# Minibinder mutations against a Bosea peptidase S24-like protein

The target is a peptidase S24-like family protein from Bosea.

Target sequence: MHLSPVFMGPIVMLPLYRKPVCAGFPSPADDHLDSPIDLARTLIRNPPATFIMRVAGDSAIDVGIFDGSLVTVDRSLMPRDGDAVVVDVNGERSVKVFKLSGGRSSLAFGNRRYPAYEPGPDAEIEIFGVITNAVRRFRP

Starting binder: MSSIDDFPKDDPDAGLEWLKENRDKGIRIKSKDGDVIEIFSSPENLLIVLMRIDFDEAEVSLVKKN

The predicted pose of the binder on its target:
């Protein structure tokens, strides 16, 4: 199970999607360009703080993140209970589910087939950011 | 079983509540060119995507996690 930050800043174009902005709904800054919908610009609400990463492995399939998925990771967000997060544990980057109960936080695998996640009492844990979207592309 | 045909596309508040009732699902979009994209995200982000899709030009369906 590995998360690789090899792929930064993809553009996903869906040339058949044009739609007027609904009243009372946020609009991306470039929505008025009459161009095909750029899915990345539609899904990313905080571009300066957001990274796009490719996920390897199956440790997060229960939260909709599969091998080969592209994830958007927002470093400006504070994790909430149940969020998928990118973490560094002893310098090794991976995806986990953030758990918060009674003011105490912990990390879990997002796959019920994995054992309980036990990083050890001296593990150095740093949350890189909160995963806000997971996207898979398929071709014939 | 819920269907995207039941999505209230003309009412953003109702649309958000509909997506919250289906929060265990993502969306699958198939363009006329045959490209397929699956998106798992919050109800709020999925709402933005669905409100911007021309349903006459793309096939949209719900996708279960796992």
């Amino acid at each position: 199970m590995h998360l690789s930050p090899v792929f930064m800043g993809p553009i996903v174009m869906l040339p058949l999607y044009r739609k007027p902005v609904c009243a009372g709904f946020p609009s991306p800054a470039d929505d008025h360009l009459d161009s095909p919908i750029d899915l990345a610009r539609t899904l990313i609400r905080n571009p300066p703080a957001t990274f796009i990463m490719r996920v390897a492995g199956d440790s997060a399939i229960d939260v909709g993140i599969f091998d080969g998925s592209l994830v958007t990771v927002d470093r400006s967000l504070m994790p909430r209970d149940g969020d998928a997060v990118v973490v560094d544990v002893n310098g090794e980057r991976s995806v986990k589910v953030f758990k918060l109960s009674g003011g105490r936080s912990s990390l879990a695998f997002g796959n019920r087939r994995y054992p309980a996640y036990e990083p050890g009492p001296d593990a150095e844990i740093e949350i890189f950011g909160v995963i806000t979207n997971a996207v898979r592309r398929f071709r014939p | 079983m819920s269907s995207i045909d039941d999505f209230p596309k003309d009412d953003p508040d109702a649309g958000l509540e509909w997506l919250k009732e289906n929060r265990d699902k993502g969306i699958r979009i198939k363009s006329k060119d045959g490209d397929v994209i699956e998106i798992f995200s919050s109800p709020e982000n999925l709402l933005i995507v669905l409100m911007r899709i021309d349903f006459d030009e793309a096939e949209v369906s719900l996708v279960k996690k796992n």

Every structure and outcome here is a computational prediction, without experimental confirmation.

## 1. E57A+N66A

In the E57A+N66A variant, predicted recognition of the target about equals that of the starting design, which remains the template, the best design so far. Binder A57 touches target P15, where E57 had no stable contact. Binder A66 keeps the packing of N66 against target I61 and exchanges a hydrogen bond to target D62 for contact with F66. These small loop changes may offset each other.

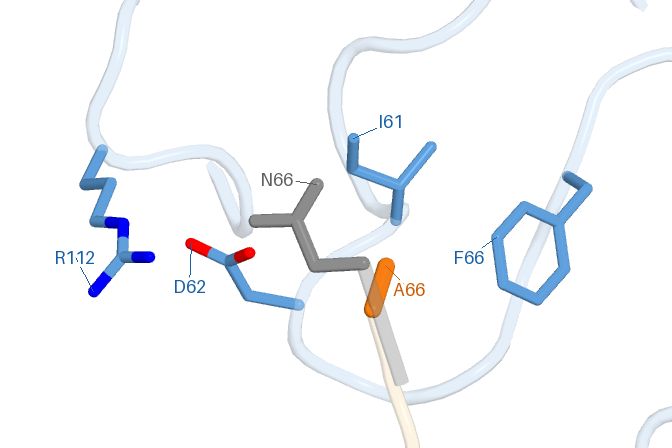
Binder N66A near target I61, D62 and F66, with the old side chain gray, the new one orange and target residues blue. Dashes in these pictures mark polar contacts in a single prediction; only those that persist from model to model count as bonds in the text.

## 2. D35E+I48D

Given D35E+I48D, predicted binding rises, and this candidate becomes the template. On binder strand 2, E35 retains the salt bridge to target R137. On helix 2, I48 only grazed target T42 and R45, whereas D48 forms a salt bridge with R45. That new charge pair is the likeliest explanation, although neither mutation is tested alone. Binder I37 loses its packing against target R137.

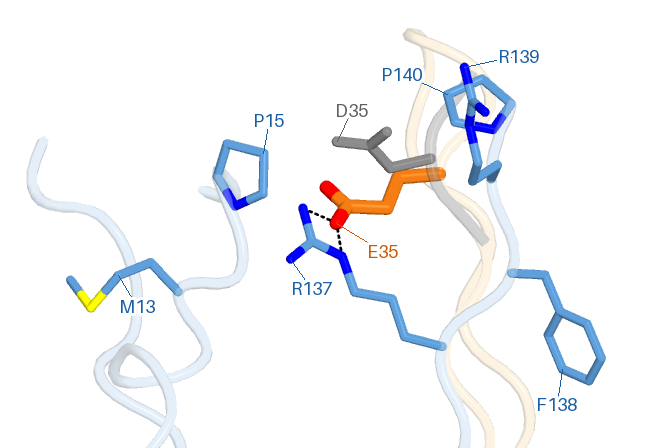
Binder D35E beside target R137, F138 and R139.

## 3. L46M+D48L+R52E

For L46M+D48L+R52E, modelled binding deteriorates relative to the template, which is kept. The candidate cannot be placed reliably. Binder L46 had no stable contact, but leucine at 48 cannot keep the salt bridge to target R45, and R52E alters a hydrogen-bond partner of target T42. Either change could contribute.

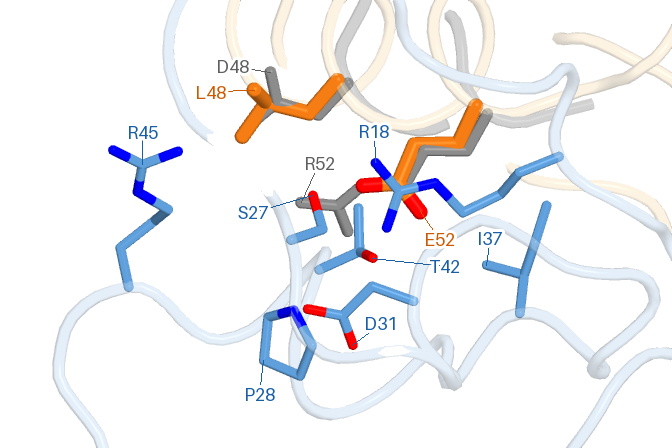
Binder R52E and D48L with target I37, T42 and R45.

## 4. N45M+R52M

In the N45M+R52M variant, predicted recognition is far poorer than in the template, and both mutations are dropped. On binder helix 2, N45 hydrogen-bonded to target R45 and N133, and R52 to target T42. Methionine lacks comparable polar groups, a plausible cause, though no dependable pose is available to check it.

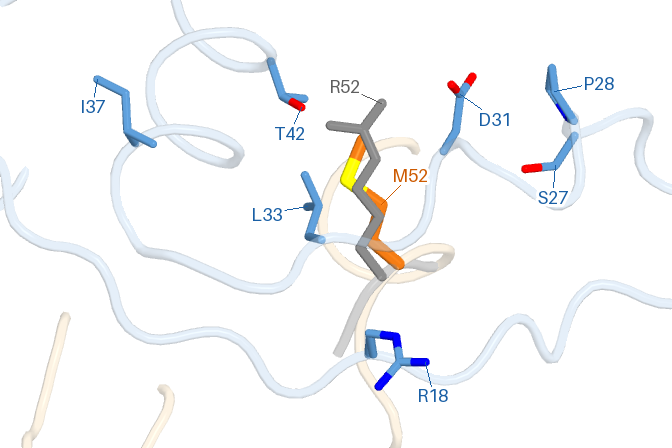
Binder R52M near target D31, I37 and T42.

## 5. F40E+N66E

Given F40E+N66E, computed binding drops sharply, so the template stands. Binder F40 lay against target G64 and F66, while binder N66 contacted target I61 and D62. The new arrangement is uncertain, but one glutamate would put charge on a nonpolar patch and the other would approach an acidic residue.

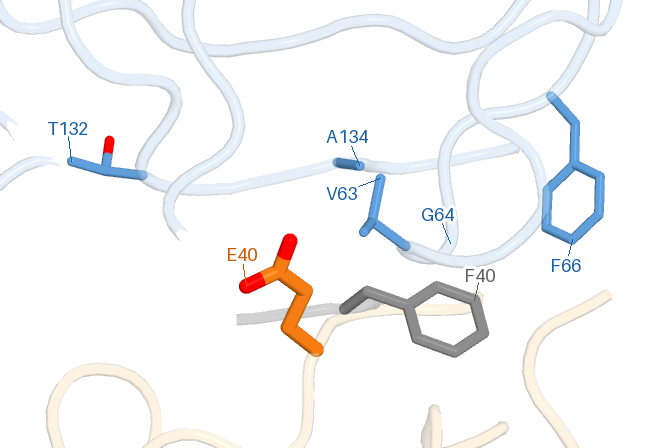
Binder F40E, overlaid on the template's pose, near target G64, F66 and A134.

## 6. E38Q+R52Q

For E38Q+R52Q, predicted binding is essentially unchanged, and the template is retained. Binder Q38 keeps the backbone hydrogen bond to target R136 and the packing against F138, but loses the salt bridge to R136. Binder Q52 still hydrogen-bonds to target T42 and adds contact with target I37. Elsewhere, packing appears at target L14, Y17 and L43, while binder F40 leaves target F66. Gains and losses may balance.

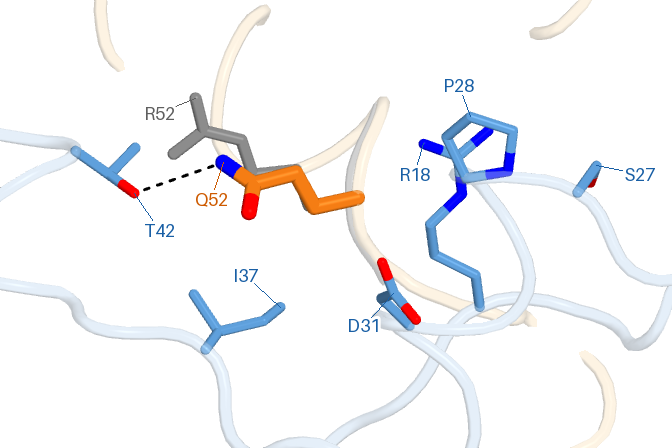
Binder R52Q beside target I37 and T42.

## 7. E35F+D54Q

In the E35F+D54Q variant, modelled recognition roughly matches that of the template, which stays. Binder F35 gives up the salt bridge to target R137 and finds no lasting partner. Binder Q54 brushes target D31 from a previously unengaged loop position, and binder K65 gains contact with target G64. The salt bridge at 35 appears dispensable in this setting.

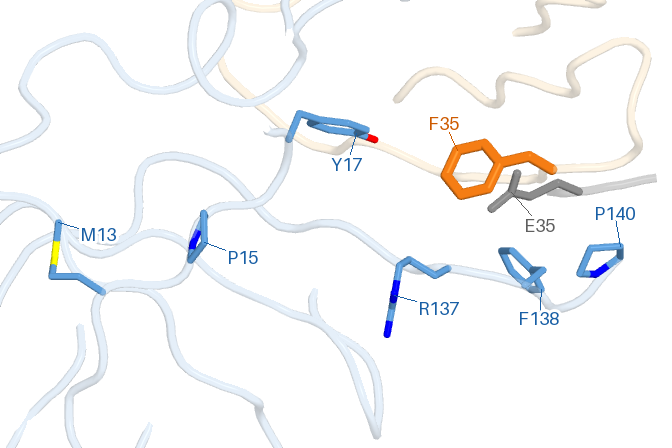
Binder E35F near target P15, R137 and F138.

## 8. I39V+N45K

Given I39V+N45K, predicted binding falls steeply, and the candidate is set aside without a trustworthy pose. Binder I39 nestled against target L39, L43 and V135, a hydrophobic patch that the smaller valine may fill less well. Lysine at binder position 45 would replace a neutral hydrogen-bonding amide with a positive charge beside target R45. The two effects cannot be separated.

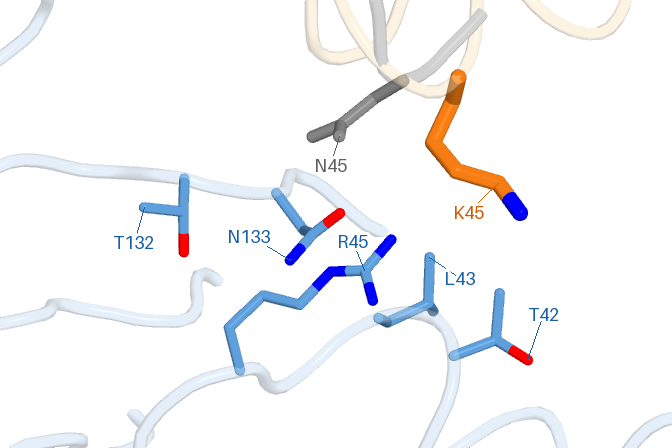
Binder N45K among target L43, R45 and N133.

## 9. V36I+M51P

For V36I+M51P, computed binding deteriorates, and the template is kept. Binder V36 met target F138 through packing and a backbone hydrogen bond, both of which isoleucine could in principle preserve. Binder M51 had no stable contact, but proline could distort helix 2. With the complex unresolved, this remains an inference.

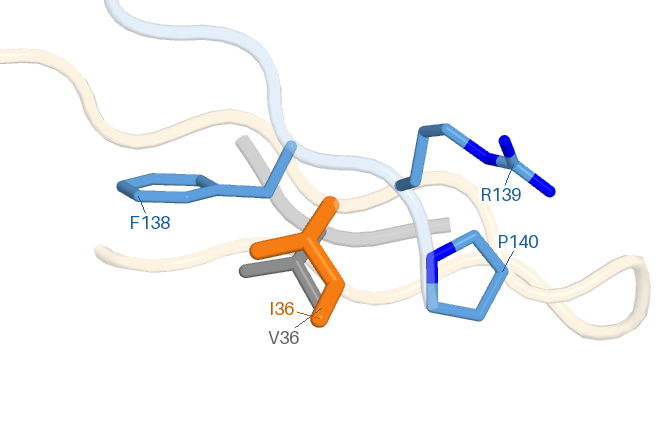
Binder V36I beside target F138, R139 and P140.

## 10. D10S+E38T+A58F

In the D10S+E38T+A58F variant, predicted recognition is much poorer than in the template, so nothing carries forward. Binder loop residues D10 and A58 had no lasting target contacts. Binder E38 formed a salt bridge with target R136, which threonine cannot do. Candidate 6 tolerates losing that bridge, however, and without a reliable pose the contacts leave this large decline unexplained.

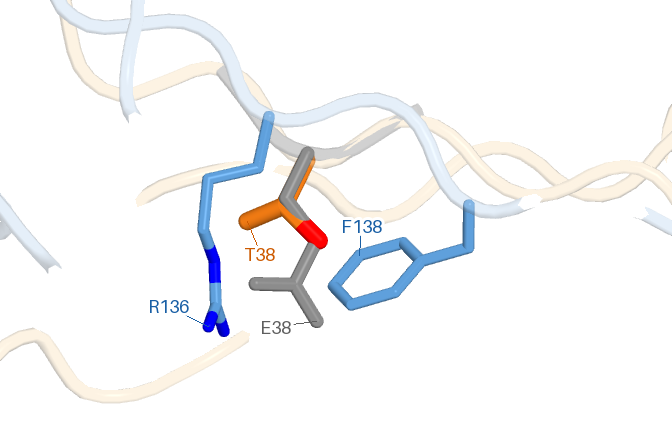
Binder E38T, overlaid on the template's pose, with target R136 and F138.

## 11. I37L+S41L+A58F

Given I37L+S41L+A58F, expected binding drops heavily, and the template holds. Binder I37 rested against target L39, and binder S41 hydrogen-bonded to target N133 and the T132 backbone. Leucine at 41 removes the hydroxyl and may crowd that site. The placement is uncertain, and A58F, shared with candidate 10, could also contribute.

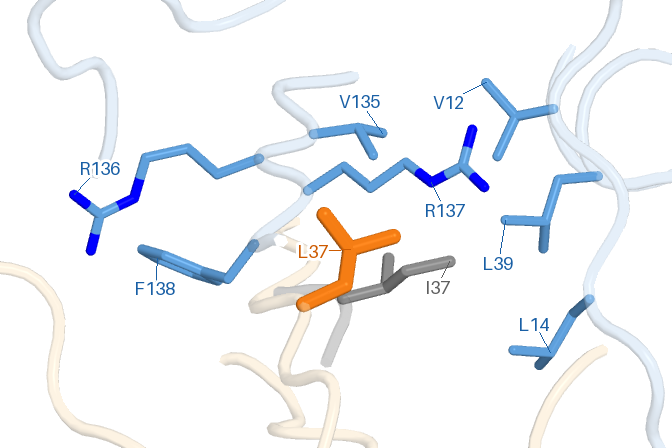
Binder I37L, overlaid on the template's pose, near target L14, L39 and R137.

## 12. E38N+K65Y

For E38N+K65Y, predicted binding deteriorates greatly, and neither mutation is kept. Binder E38 paired with target R136 and lay against F138, while binder K65 touched target V63. Asparagine may support the strand and cover F138 less well than glutamate or glutamine, or tyrosine may be too bulky. No credible pose distinguishes these possibilities.

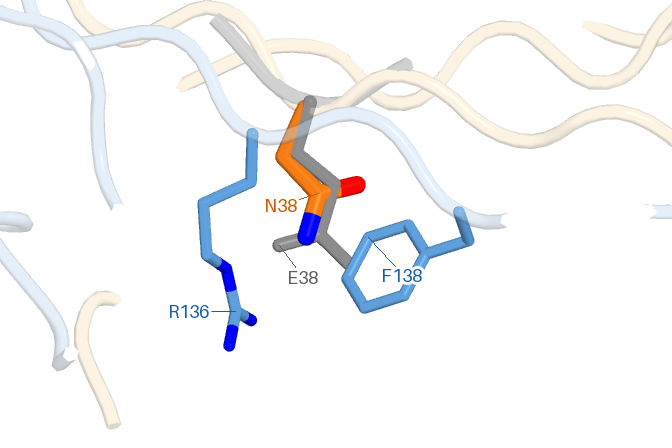
Binder E38N, overlaid on the template's pose, beside target R136 and F138.

## 13. F40Y+M51R

In the F40Y+M51R variant, computed recognition is about equal to that of the template, which remains in place. Binder Y40 keeps the contacts with target G64 and F66 and the backbone bond to A134, now also packing against A134. Either aromatic ring seems to fit. Binder R51 newly reaches target F25 and the P26 backbone, and binder I37 shifts from target L39 to L14, with no evident net benefit.

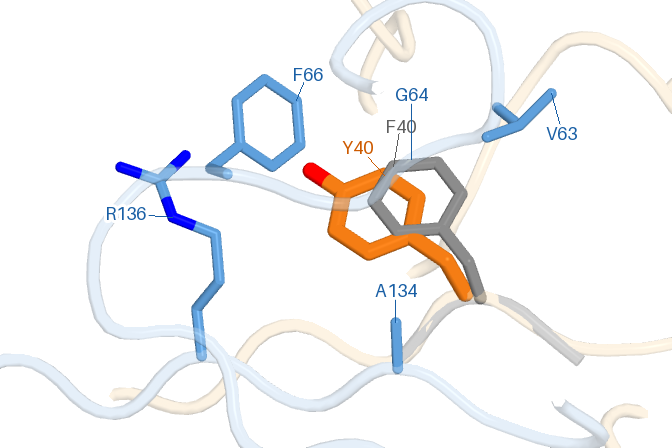
Binder F40Y with target G64, F66 and A134.

## 14. G34Y+N45T

Given G34Y+N45T, modelled binding falls far below that of the template, and the candidate is discarded. Its position on the target is unclear. Binder G34 only skimmed target P140, and tyrosine may strain the backbone there. Threonine at binder position 45 may be too short to link target R45 and N133 as asparagine does.

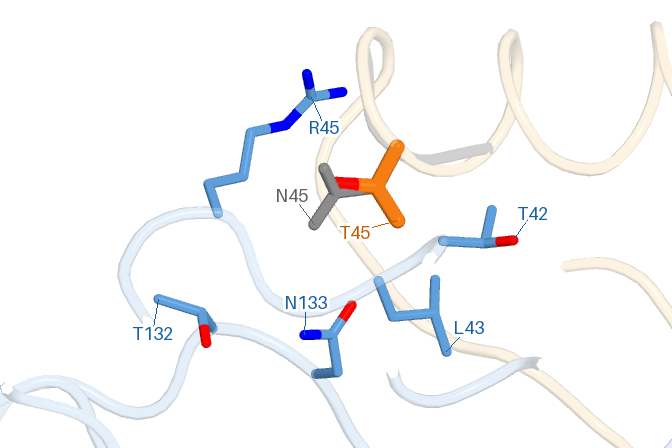
Binder N45T, overlaid on the template's pose, near target R45 and N133.

## 15. D33E+N45D+K65H

For D33E+N45D+K65H, predicted binding deteriorates severely, leaving the template as it is. Binder D33 grazed target P140, and binder K65 contacted target V63. Aspartate at binder position 45 might attract target R45, but it lacks asparagine's side-chain hydrogen-bond donor, which this site may need. Three simultaneous mutations and an unreliable pose leave the cause open.

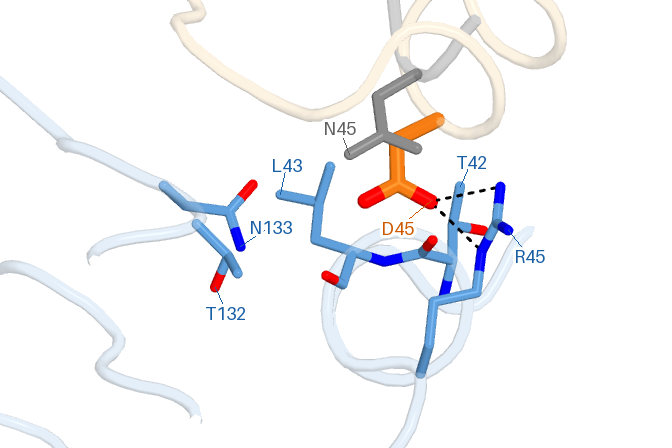
Binder N45D among target L43, R45 and N133.

## 16. K30F+R52Q

In the K30F+R52Q variant, predicted recognition improves, making this candidate the template. Binder Q52 again keeps the hydrogen bond to target T42 and adds packing against target I37. Binder position 30, on strand 1, has no stable target contact before or after. Target R136 gains packing from binder E38 but also sits close to the like-charged binder R28. Since R52Q brings no net gain in candidate 6, F30 may help indirectly, or E38Q may have masked a benefit there. The contacts do not settle this.

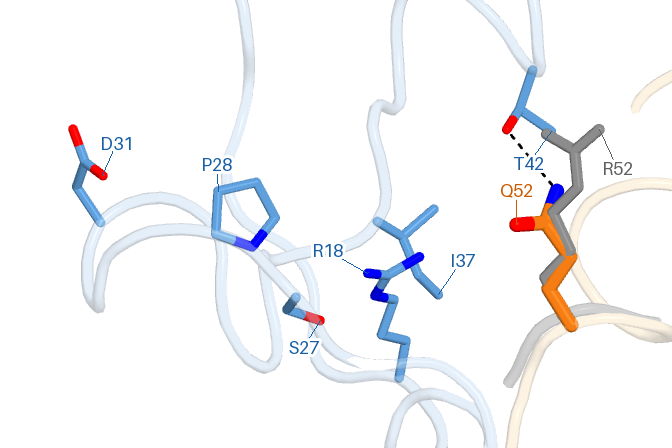
Binder R52Q near target P28, I37 and T42.

## 17. R28F+I29A+I37M

Given R28F+I29A+I37M, computed binding drops sharply, and the template is retained. R28F removes a positive charge near target R136, but any relief is apparently outweighed. Binder I29 scarcely reached target L16, so alanine may instead loosen the binder's own fold. Methionine may disturb the packing of binder I37 against target R137. No well-defined pose supports either idea.

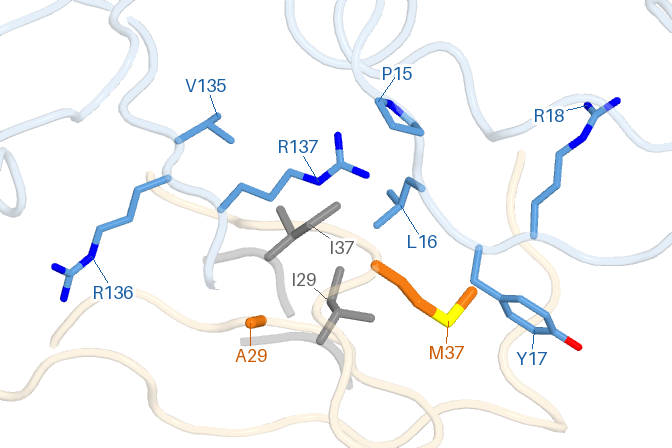
Binder I37M and I29A, overlaid on the template's pose, with target L16, V135 and R137.

## 18. S31L+E57K+E59R

For S31L+E57K+E59R, predicted binding improves greatly over the template, and all three mutations are kept. On binder strand 1, L31 packs against target R137, where serine had no stable contact. In the adjoining loop, binder K32 now touches target P15, and binder D33 gains a salt bridge to target R137 and a backbone hydrogen bond to R139.

Binder K57 loses the hydrogen bond and packing that E57 made with target Y17 and lies near the like-charged target R18. Binder position 59 stays unengaged. The added contacts around target R137 offer the likeliest explanation, though no single mutation can be credited.

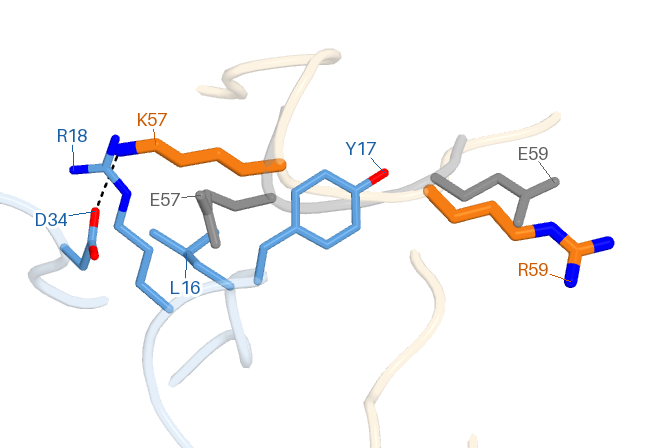
Binder E57K and E59R near target Y17 and R18, with the earlier binder overlaid on the new pose.

## Final design

Candidate 18 is the best overall, carrying K30F+S31L+D35E+I48D+R52Q+E57K+E59R. Its predicted binding is far better than that of the starting design, and its interface is modelled with confidence.

Final sequence: MSSIDDFPKDDPDAGLEWLKENRDKGIRIFLKDGEVIEIFSSPENLLDVLMQIDFDKARVSLVKKN

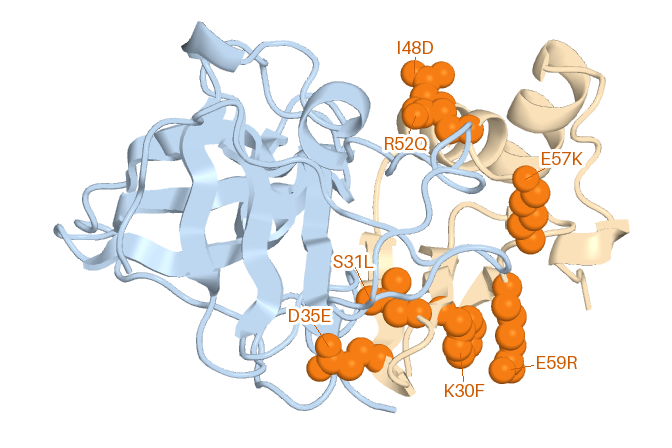
The final complex, with the target pale blue, the binder pale orange and side chains that differ from the start as orange spheres.

## What the predictions favor

The predictions favor a binder strand whose positions 36, 38 and 40 pair backbone to backbone with target F138, R136 and A134. Along it, hydrophobic I37 and I39 cover target L14, L39, L43 and V135. Binder position 40 suits an aromatic ring, and 38 accepts glutamate or glutamine.

Beside the strand, they favor small polar residues: binder S41 for target T132 and N133, and binder N45 for target R45 and N133. Every candidate replacing N45 fares far worse, although each carries other mutations. The best design also offers an acid at 48 to target R45, glutamine at 52 to target T42, and leucine at 31 with acids at 33 and 35 to target R137.

Judging from combined mutations, the predictions disfavor charge at binder position 40, a bulky residue at 41, shorter side chains at 29, 38 or 39, replacement of I37 or N45, and proline within helix 2.